Student: Which surface of the target, a single-stranded DNA-binding protein from an unclassified Rhizobium, does this 86-residue minibinder cover?

Target: MFDKASFEIIGRVGKIKTFDKVVRVSIASNASYKENGEWVDRTNWNEVAIFDRSIRTFVEKNITAGDCVRIVGTLRQNSFERNGETVYTIELAAESFSRQPKKAAAEE

Starting binder: SNSGYEAMLRQALAMMRRFLRENGEKEAKETGKRIIVAVRLWRFNEDGSEEEVEVELSPEEFDRFAEEVLGDPNADPFAVLRKVKQ

The two are predicted to dock like this:
């Protein structure tokens, strides 16, 4: 059931945290909405986990804070066992990660 | 607040709570092990500061956490998490 839950995020890279088997990337996406008759600018933050070695390598070599990116992936339940316990987590797992143009001038 | 982060968090909480309610006792019986739910909350504040917390919850604690967050679209998940762990 979880493997059918997908997400798409288009936004700007905040932080990139590199670990042995995963890269974690924060993504800010902007959304404006109307509240009490006024427009409010809003930044949505999401953390995405990248387990795929090819995607991790691409991000580590080519992506920096501020880059505009598009990420597609799945909500995944993960579990692992330790002495006396089964531990469950849910992550946003990237299946594709691409750089997007910021502006025409910025692409140069 | 109702950020895209919070919308995805709420989806994840609902999925995990449904999984545990449907399968938790069976999983504990099959493995002989206690069930733990690790919850990681993370956000950037408007001043640029970062808040990150990881806690481990029992299924009962997780159910209370999820119930309060899912039942109130204005709930602050960080505040709710601290309340559940008290």
């Amino acid at each position: 059931m979880f493997d059918k839950a997908s997400f798409e995020i288009i936004g700007r890279v905040g932080k990139i945290k590199t670990f042995d088997k995963v890269v974690r990337v924060s993504i800010a996406s902007n959304a404006s909405y109307k509240e009490n008759g006024e427009w409010v600018d809003r930044t949505n933050w999401n953390e995405v986990a990248i387990f795929d070695r090819s995607i991790r390598t691409f991000v580590e070599k080519n992506i920096t804070a501020g880059d505009c990116v598009r990420i597609v992936g799945t909500l995944r339940q993960n579990s692992f066992e330790r002495n006396g316990e089964t531990v469950y987590t849910i992550e946003l797992a990237a299946e594709s990660f691409s750089r997007q143009p910021k502006k025409a001038a910025a692409e140069e | 607040s109702n950020s895209g982060y919070e919308a995805m968090l709420r989806q994840a909480l609902a999925m995990m709570r449904r999984f545990l309610r449907e399968n938790g006792e069976k999983e504990a019986k099959e493995t002989g092990k206690r069930i733990i739910v690790a919850v990681r909350l993370w956000r950037f504040n408007e001043d640029g500061s970062e808040e990150e917390v990881e806690v481990e919850l029992s299924p009962e604690e997780f159910d209370r956490f999820a119930e309060e967050v899912l039942g109130d679209p204005n709930a602050d998940p960080f505040a709710v998490l601290r309340k559940v762990k008290q």

Tutor: Mostly strands. The binder's first helix lies over target Ile9, Leu75, Ile90 and Leu92. Its first strand pairs with the target backbone from Gly84 to Tyr88, and its sheet reaches target Trp45, Lys15 and Lys17. All structures and binding outcomes here are computed, not measured.

Student: Take the binder variant p.Glu27Arg + p.Ile35Arg + p.Glu56Ala. Does predicted binding drop?

Tutor: Yes, it drops, and no reliable pose emerges. At the start, strand residue Ile35 rests against target Tyr88, Glu27 grazes that ring, and Glu56 forms a salt bridge with target Arg82. Putting charge in place of a hydrophobic contact may hurt, but the mutations can't be separated.

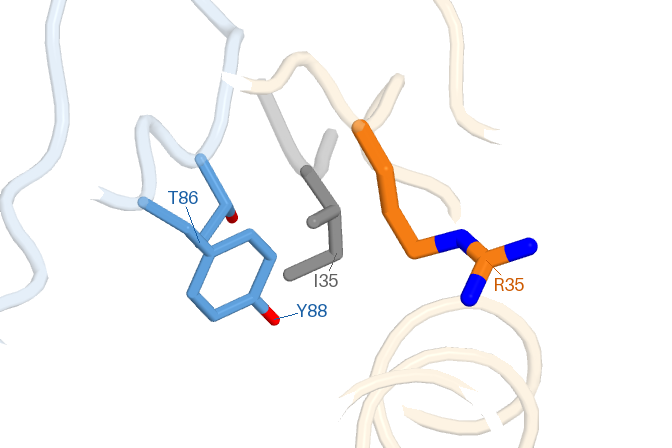
Binder p.Ile35Arg is shown near target Thr86 and Tyr88, with the old side chain gray, the new one orange and target residues blue. Throughout, dashed lines are the polar contacts of just the one model drawn; the description keeps to bonds found in a majority of the models.

Student: Would p.Ser1Gly + p.Phe19Gln + p.Lys33Leu strengthen the modelled grip?

Tutor: No, it weakens it greatly, leaving the placement uncertain. Ser1 has no stable contact to lose, but helix residue Phe19 sits against target Gln77 and Tyr88, and loop residue Lys33 pairs with target Glu81. Losing the ring, the charge or both could explain it.

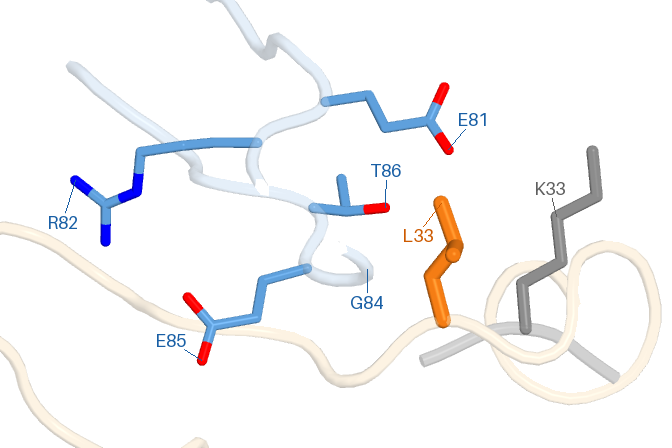
Binder p.Lys33Leu is shown near target Glu81, Gly84 and Glu85.

Student: Does p.Asn2Gly + p.Gln11Arg + p.Ala12Met show enhanced predicted affinity over the running best?

Tutor: Yes, enhanced, so it becomes the running best. In the helix, Ala12 touches only target Ile90, whereas Met12 also reaches Leu75, Glu91 and Leu92. Arg11 keeps the contact with target Leu75 and adds a hydrogen bond to the target's Ser6 backbone. Gly2 gives up only a glancing contact. Fuller hydrophobic packing and the new bond plausibly both help.

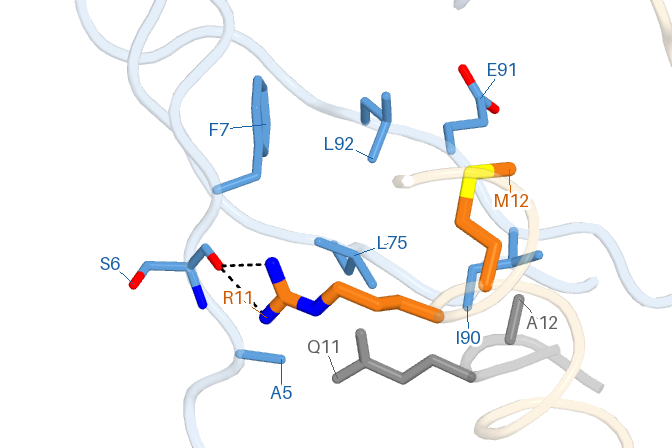
Binder p.Ala12Met and p.Gln11Arg are shown with target Ser6, Leu75, Ile90 and Leu92.

Student: Is predicted binding preserved in p.Met8Glu + p.Arg17Glu + p.Trp42Arg?

Tutor: No, it's sharply reduced, with no dependable pose. Met8 normally nestles against target Phe7, Ile9 and Leu92, a poor setting for a carboxylate. Strand residue Trp42 lies by target Lys15, Lys17 and Arg24, which could repel arginine. Arg17 has no lasting target contact.

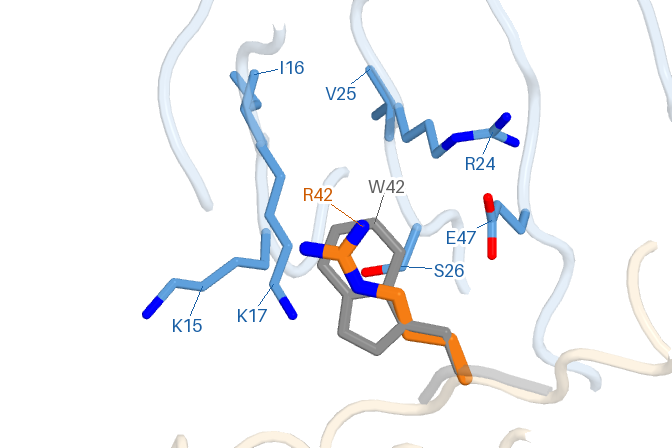
Binder p.Trp42Arg, overlaid on the earlier pose, is shown with target Lys15, Lys17, Arg24 and Glu47.

Student: Judge p.Phe44Leu + p.Glu52Lys: does modelled binding fall?

Tutor: Yes, it falls. On the second strand, Glu52's salt bridge with target Lys17 gives way to two positive charges side by side, a likely cost. Leu44 still touches target Trp45, though it lacks Phe44's backbone hydrogen bond there and its contact with target Gly14.

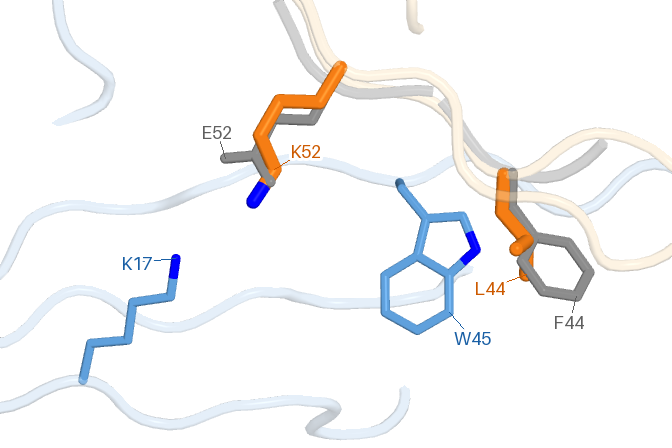
Binder p.Phe44Leu and p.Glu52Lys are shown by target Trp45 and Lys17, with the old binder overlaid on the new pose.

Student: Would p.Tyr5Val + p.Lys33Leu + p.Ala38Leu tighten the predicted hold?

Tutor: No, it loosens it severely, and the pose is unresolved. Tyr5 touches target Tyr33 in the running best, and Ala38 bonds backbone to backbone with target Tyr88. Leu33 again removes the charge facing target Glu81, which makes it a suspect, though never tested alone.

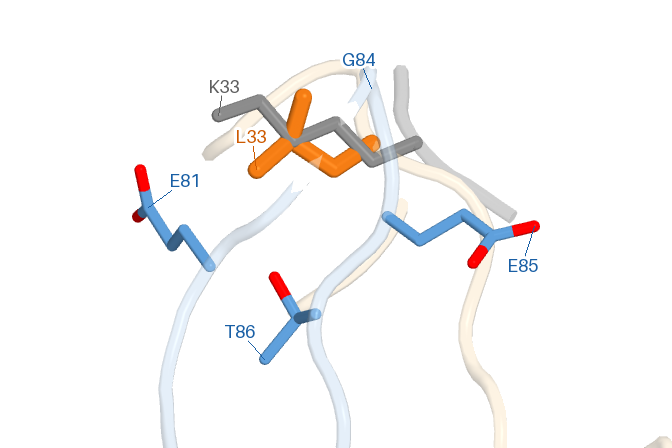
Binder p.Lys33Leu is shown beside target Glu81, Glu85 and Thr86.

Student: Is affinity expected to be enhanced in p.Phe19Met + p.Lys33Glu?

Tutor: No, diminished. Met19 keeps the contacts with target Gln77 and Tyr88. Glu33 gains a hydrogen bond to target Thr86 but sets a negative charge beside target Glu81. Trading attraction for repulsion seems the likelier cause.

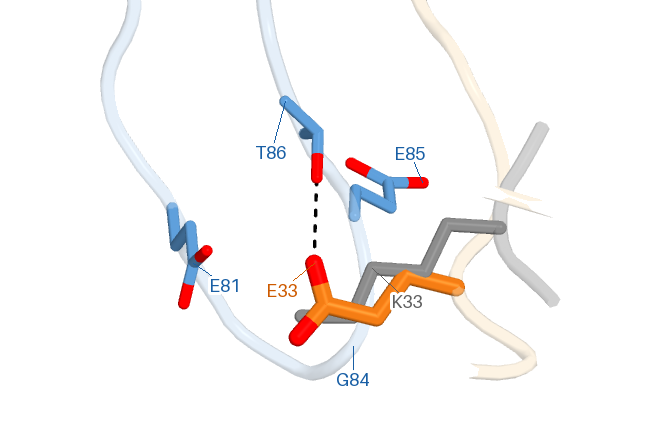
Binder p.Lys33Glu is shown with target Glu81, Gly84 and Thr86.

Student: Does p.Ala7Ile + p.Glu50Arg preserve modelled binding?

Tutor: No, it's reduced. Neither residue at position 7 holds a target contact. Glu50 bridges target Lys15 and Lys17, whereas Arg50 lies against target Trp45. The pose shifts, and binder Arg11 leaves target Leu75. Those lysines probably disfavor a positive neighbor.

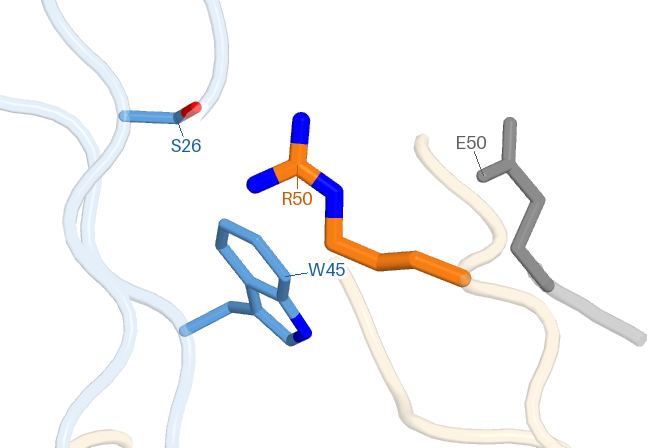
Binder p.Glu50Arg is shown near target Ser26 and Trp45, with the old binder overlaid on the new pose.

Student: Consider p.Ile36Tyr + p.Glu52Trp + p.Glu56Tyr. Does predicted binding drop?

Tutor: No, it holds about steady, and the running best stays. Tyr36 keeps the backbone pairing with target Thr86 and Tyr88. Trp52 lies against target Lys17, Arg24 and Glu47, and Tyr56 against target Arg82 and Val87. This aromatic packing may offset the salt bridges both glutamates give up.

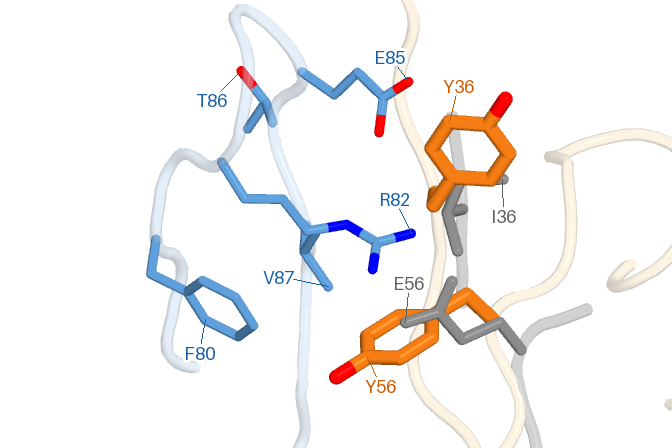
Binder p.Ile36Tyr and p.Glu56Tyr are shown with target Arg82, Glu85, Thr86 and Val87.

Student: Would p.Glu50Gln + p.Asn74Lys strengthen the computed grip?

Tutor: No, it stays roughly where it is, so neither is kept. Position 74 makes no steady contact either way. Gln50 only brushes target Lys15 and Lys17, so the lost salt bridges appear dispensable. A neutral residue seems tolerable where a positive one may not be.

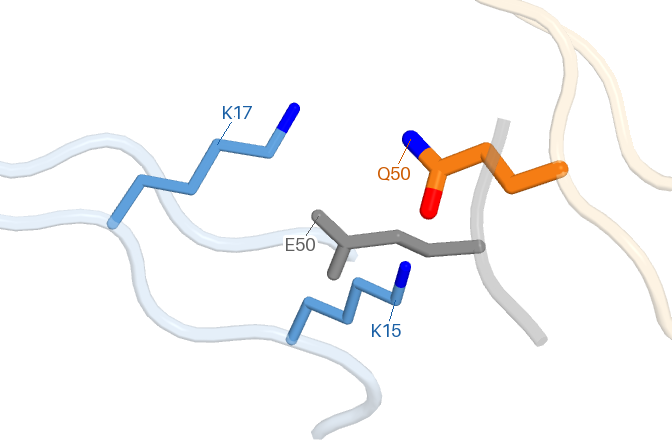
Binder p.Glu50Gln is shown with target Lys15 and Lys17.

Student: Does p.Met8Ser + p.Arg34Asn + p.Arg43Val show enhanced predicted affinity?

Tutor: No, greatly diminished, without a trustworthy pose. Serine is small and polar, so it probably can't fill Met8's place against target Phe7, Ile9 and Leu92. But Arg34's salt bridge with target Glu85 and Arg43's contact with target Trp45 are also at stake.

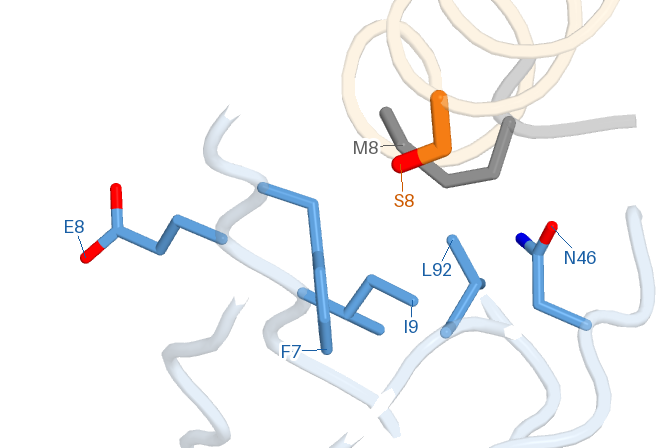
Binder p.Met8Ser is shown with target Phe7, Ile9, Asn46 and Leu92.

Student: Is predicted binding preserved in p.Arg11Ile + p.Phe44Met + p.Glu56Ser?

Tutor: Preserved and greatly improved, making this the running best. Locally, the mutations mostly shed contacts. Ile11 keeps target Leu75 but loses the bond to target Ser6, Met44 keeps only its packing on target Trp45, and Ser56 hardly reaches target Arg82. Elsewhere, binder Gly4 and Tyr5 gain backbone hydrogen bonds with target Trp45, and Tyr5 another with target Asn46. Better seating of the helix's start may explain the gain, though which mutation allows it is unclear.

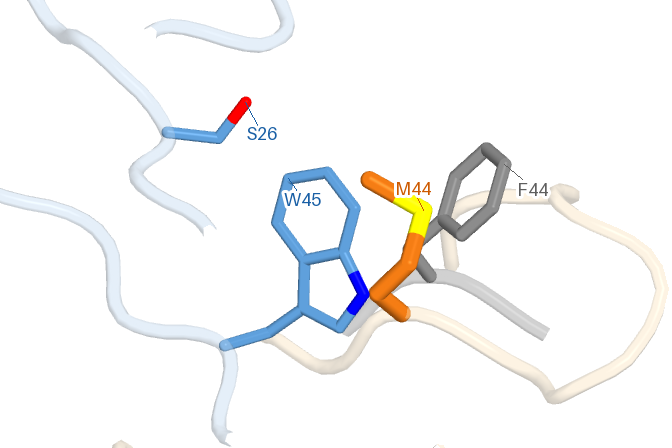
Binder p.Phe44Met is shown near target Ser26 and Trp45, with the old binder overlaid on the new pose.

Student: Judge p.Tyr5Phe + p.Glu27Lys + p.Trp42Gln: does modelled binding decline?

Tutor: Yes, steeply. Tyr5 bonds to target Trp45 and Asn46 and touches Glu47 and Leu92, while Phe5 only skims the surface. Trp42 covers target Ser26, Trp45 and Asn46 and hydrogen-bonds to Glu47, while Gln42 holds no stable contact. Position 27 grazes target Tyr88 either way. Tyr5 and Trp42 seem to anchor this region together.

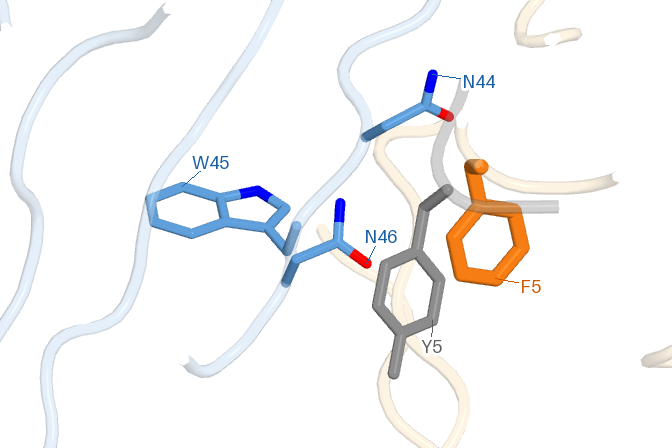
Binder p.Tyr5Phe is shown by target Asn44, Trp45 and Asn46, with the old binder overlaid on the new pose.

Student: Would p.Ile11Arg + p.Met15Gln strengthen the predicted hold?

Tutor: Yes, it strengthens it, and both carry forward into the running best. Arg11 recovers its hydrogen bond to the target's Ser6 backbone. Gln15 trades methionine's packing on target Ala5 and Leu75 for a hydrogen bond to the Leu75 backbone, while still touching Ile90. Polar tips may suit the backbone groups bordering this hydrophobic patch.

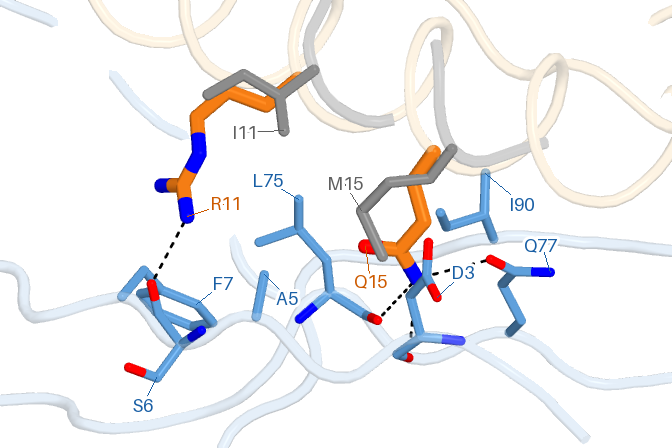
Binder p.Met15Gln and p.Ile11Arg are shown with target Ala5, Ser6, Leu75 and Ile90.

Student: Does p.Phe19Leu + p.Glu27Lys + p.Lys33Phe have enhanced computed affinity?

Tutor: No, diminished. Leu19 keeps target Tyr88 and adds target Phe2, and Lys27 touches target Thr86. Phe33 meets the same target residues as lysine but can't form the salt bridge with Glu81, again suggesting that charge matters there.

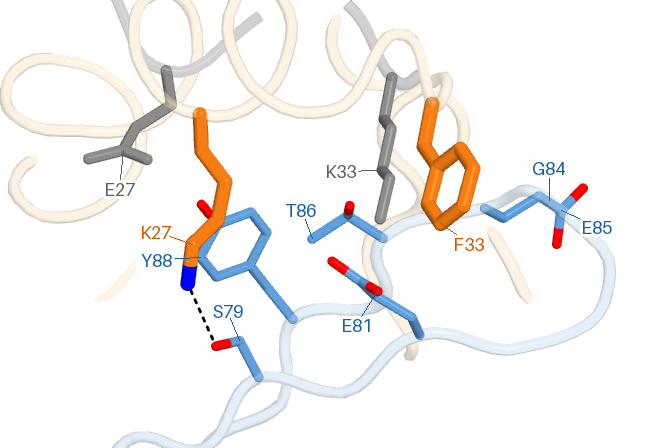
Binder p.Lys33Phe and p.Glu27Lys are shown with target Glu81, Glu85, Thr86 and Tyr88.

Student: Is modelled binding preserved in p.Arg11Ala + p.Trp42Phe?

Tutor: No, it's heavily reduced. Ala11 loses the bond to target Ser6 and scarcely reaches target Leu75. Phe42 still touches target Trp45 and Glu47, but it covers less and lacks tryptophan's hydrogen-bonding nitrogen. Binder Tyr5 and Gln15 lose contacts too, so shrinking these side chains may unsettle the wider interface.

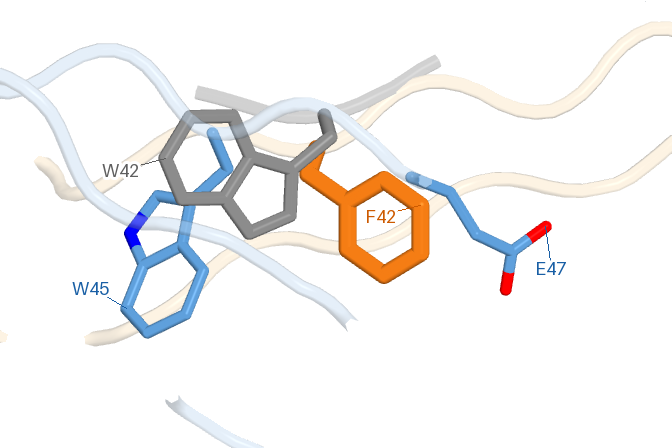
Binder p.Trp42Phe is shown by target Trp45 and Glu47, with the old binder overlaid on the new pose.

Student: Take p.Gly2Glu + p.Lys33Arg + p.Ala38Gln. Does predicted binding drop?

Tutor: No, it's about level, and the running best stands. Arg33 keeps the salt bridge with target Glu81. Gln38 retains the backbone bond to target Tyr88 and adds a contact with target Thr89. Glu2, like glycine, only brushes target Arg42.

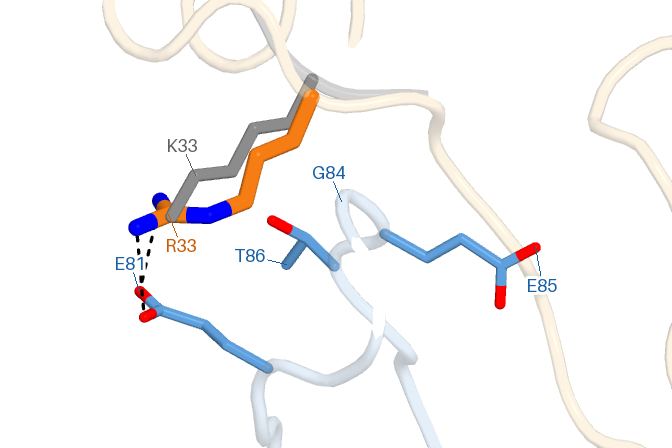
Binder p.Lys33Arg is shown with target Glu81, Gly84 and Glu85.

Student: Which design comes out best overall?

Tutor: The one carrying p.Asn2Gly + p.Gln11Arg + p.Ala12Met + p.Met15Gln + p.Phe44Met + p.Glu56Ser. It is predicted to bind far better than the start, with a confidently modelled interface.

Final binder: SGSGYEAMLRRMLAQMRRFLRENGEKEAKETGKRIIVAVRLWRMNEDGSEEEVEVSLSPEEFDRFAEEVLGDPNADPFAVLRKVKQ

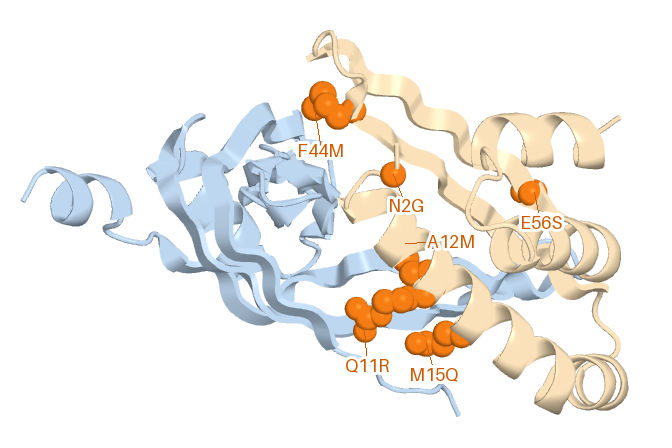
The final complex shows the target in pale blue and the binder in pale orange, with side chains that differ from the start as orange spheres.

Student: So what does this target want from a binder?

Tutor: The mutations come in groups, so single positions remain inferences. The predictions favor long hydrophobic side chains at binder positions 8 and 12, over target Phe7, Ile9, Leu75, Ile90 and Leu92, with Arg11 and Gln15 bonding to the bordering backbone. They favor Tyr5 and Trp42 around target Trp45 to Glu47, backbone pairing through binder positions 34, 36 and 38, Phe19 and Ile35 against target Tyr88, and lysine or arginine at 33 facing target Glu81.

They disfavor polar residues at 8, alanine at 11, replacing Tyr5 or Trp42, losing the positive charge at 33, and positive charges at 50 or 52 near target Lys15 and Lys17.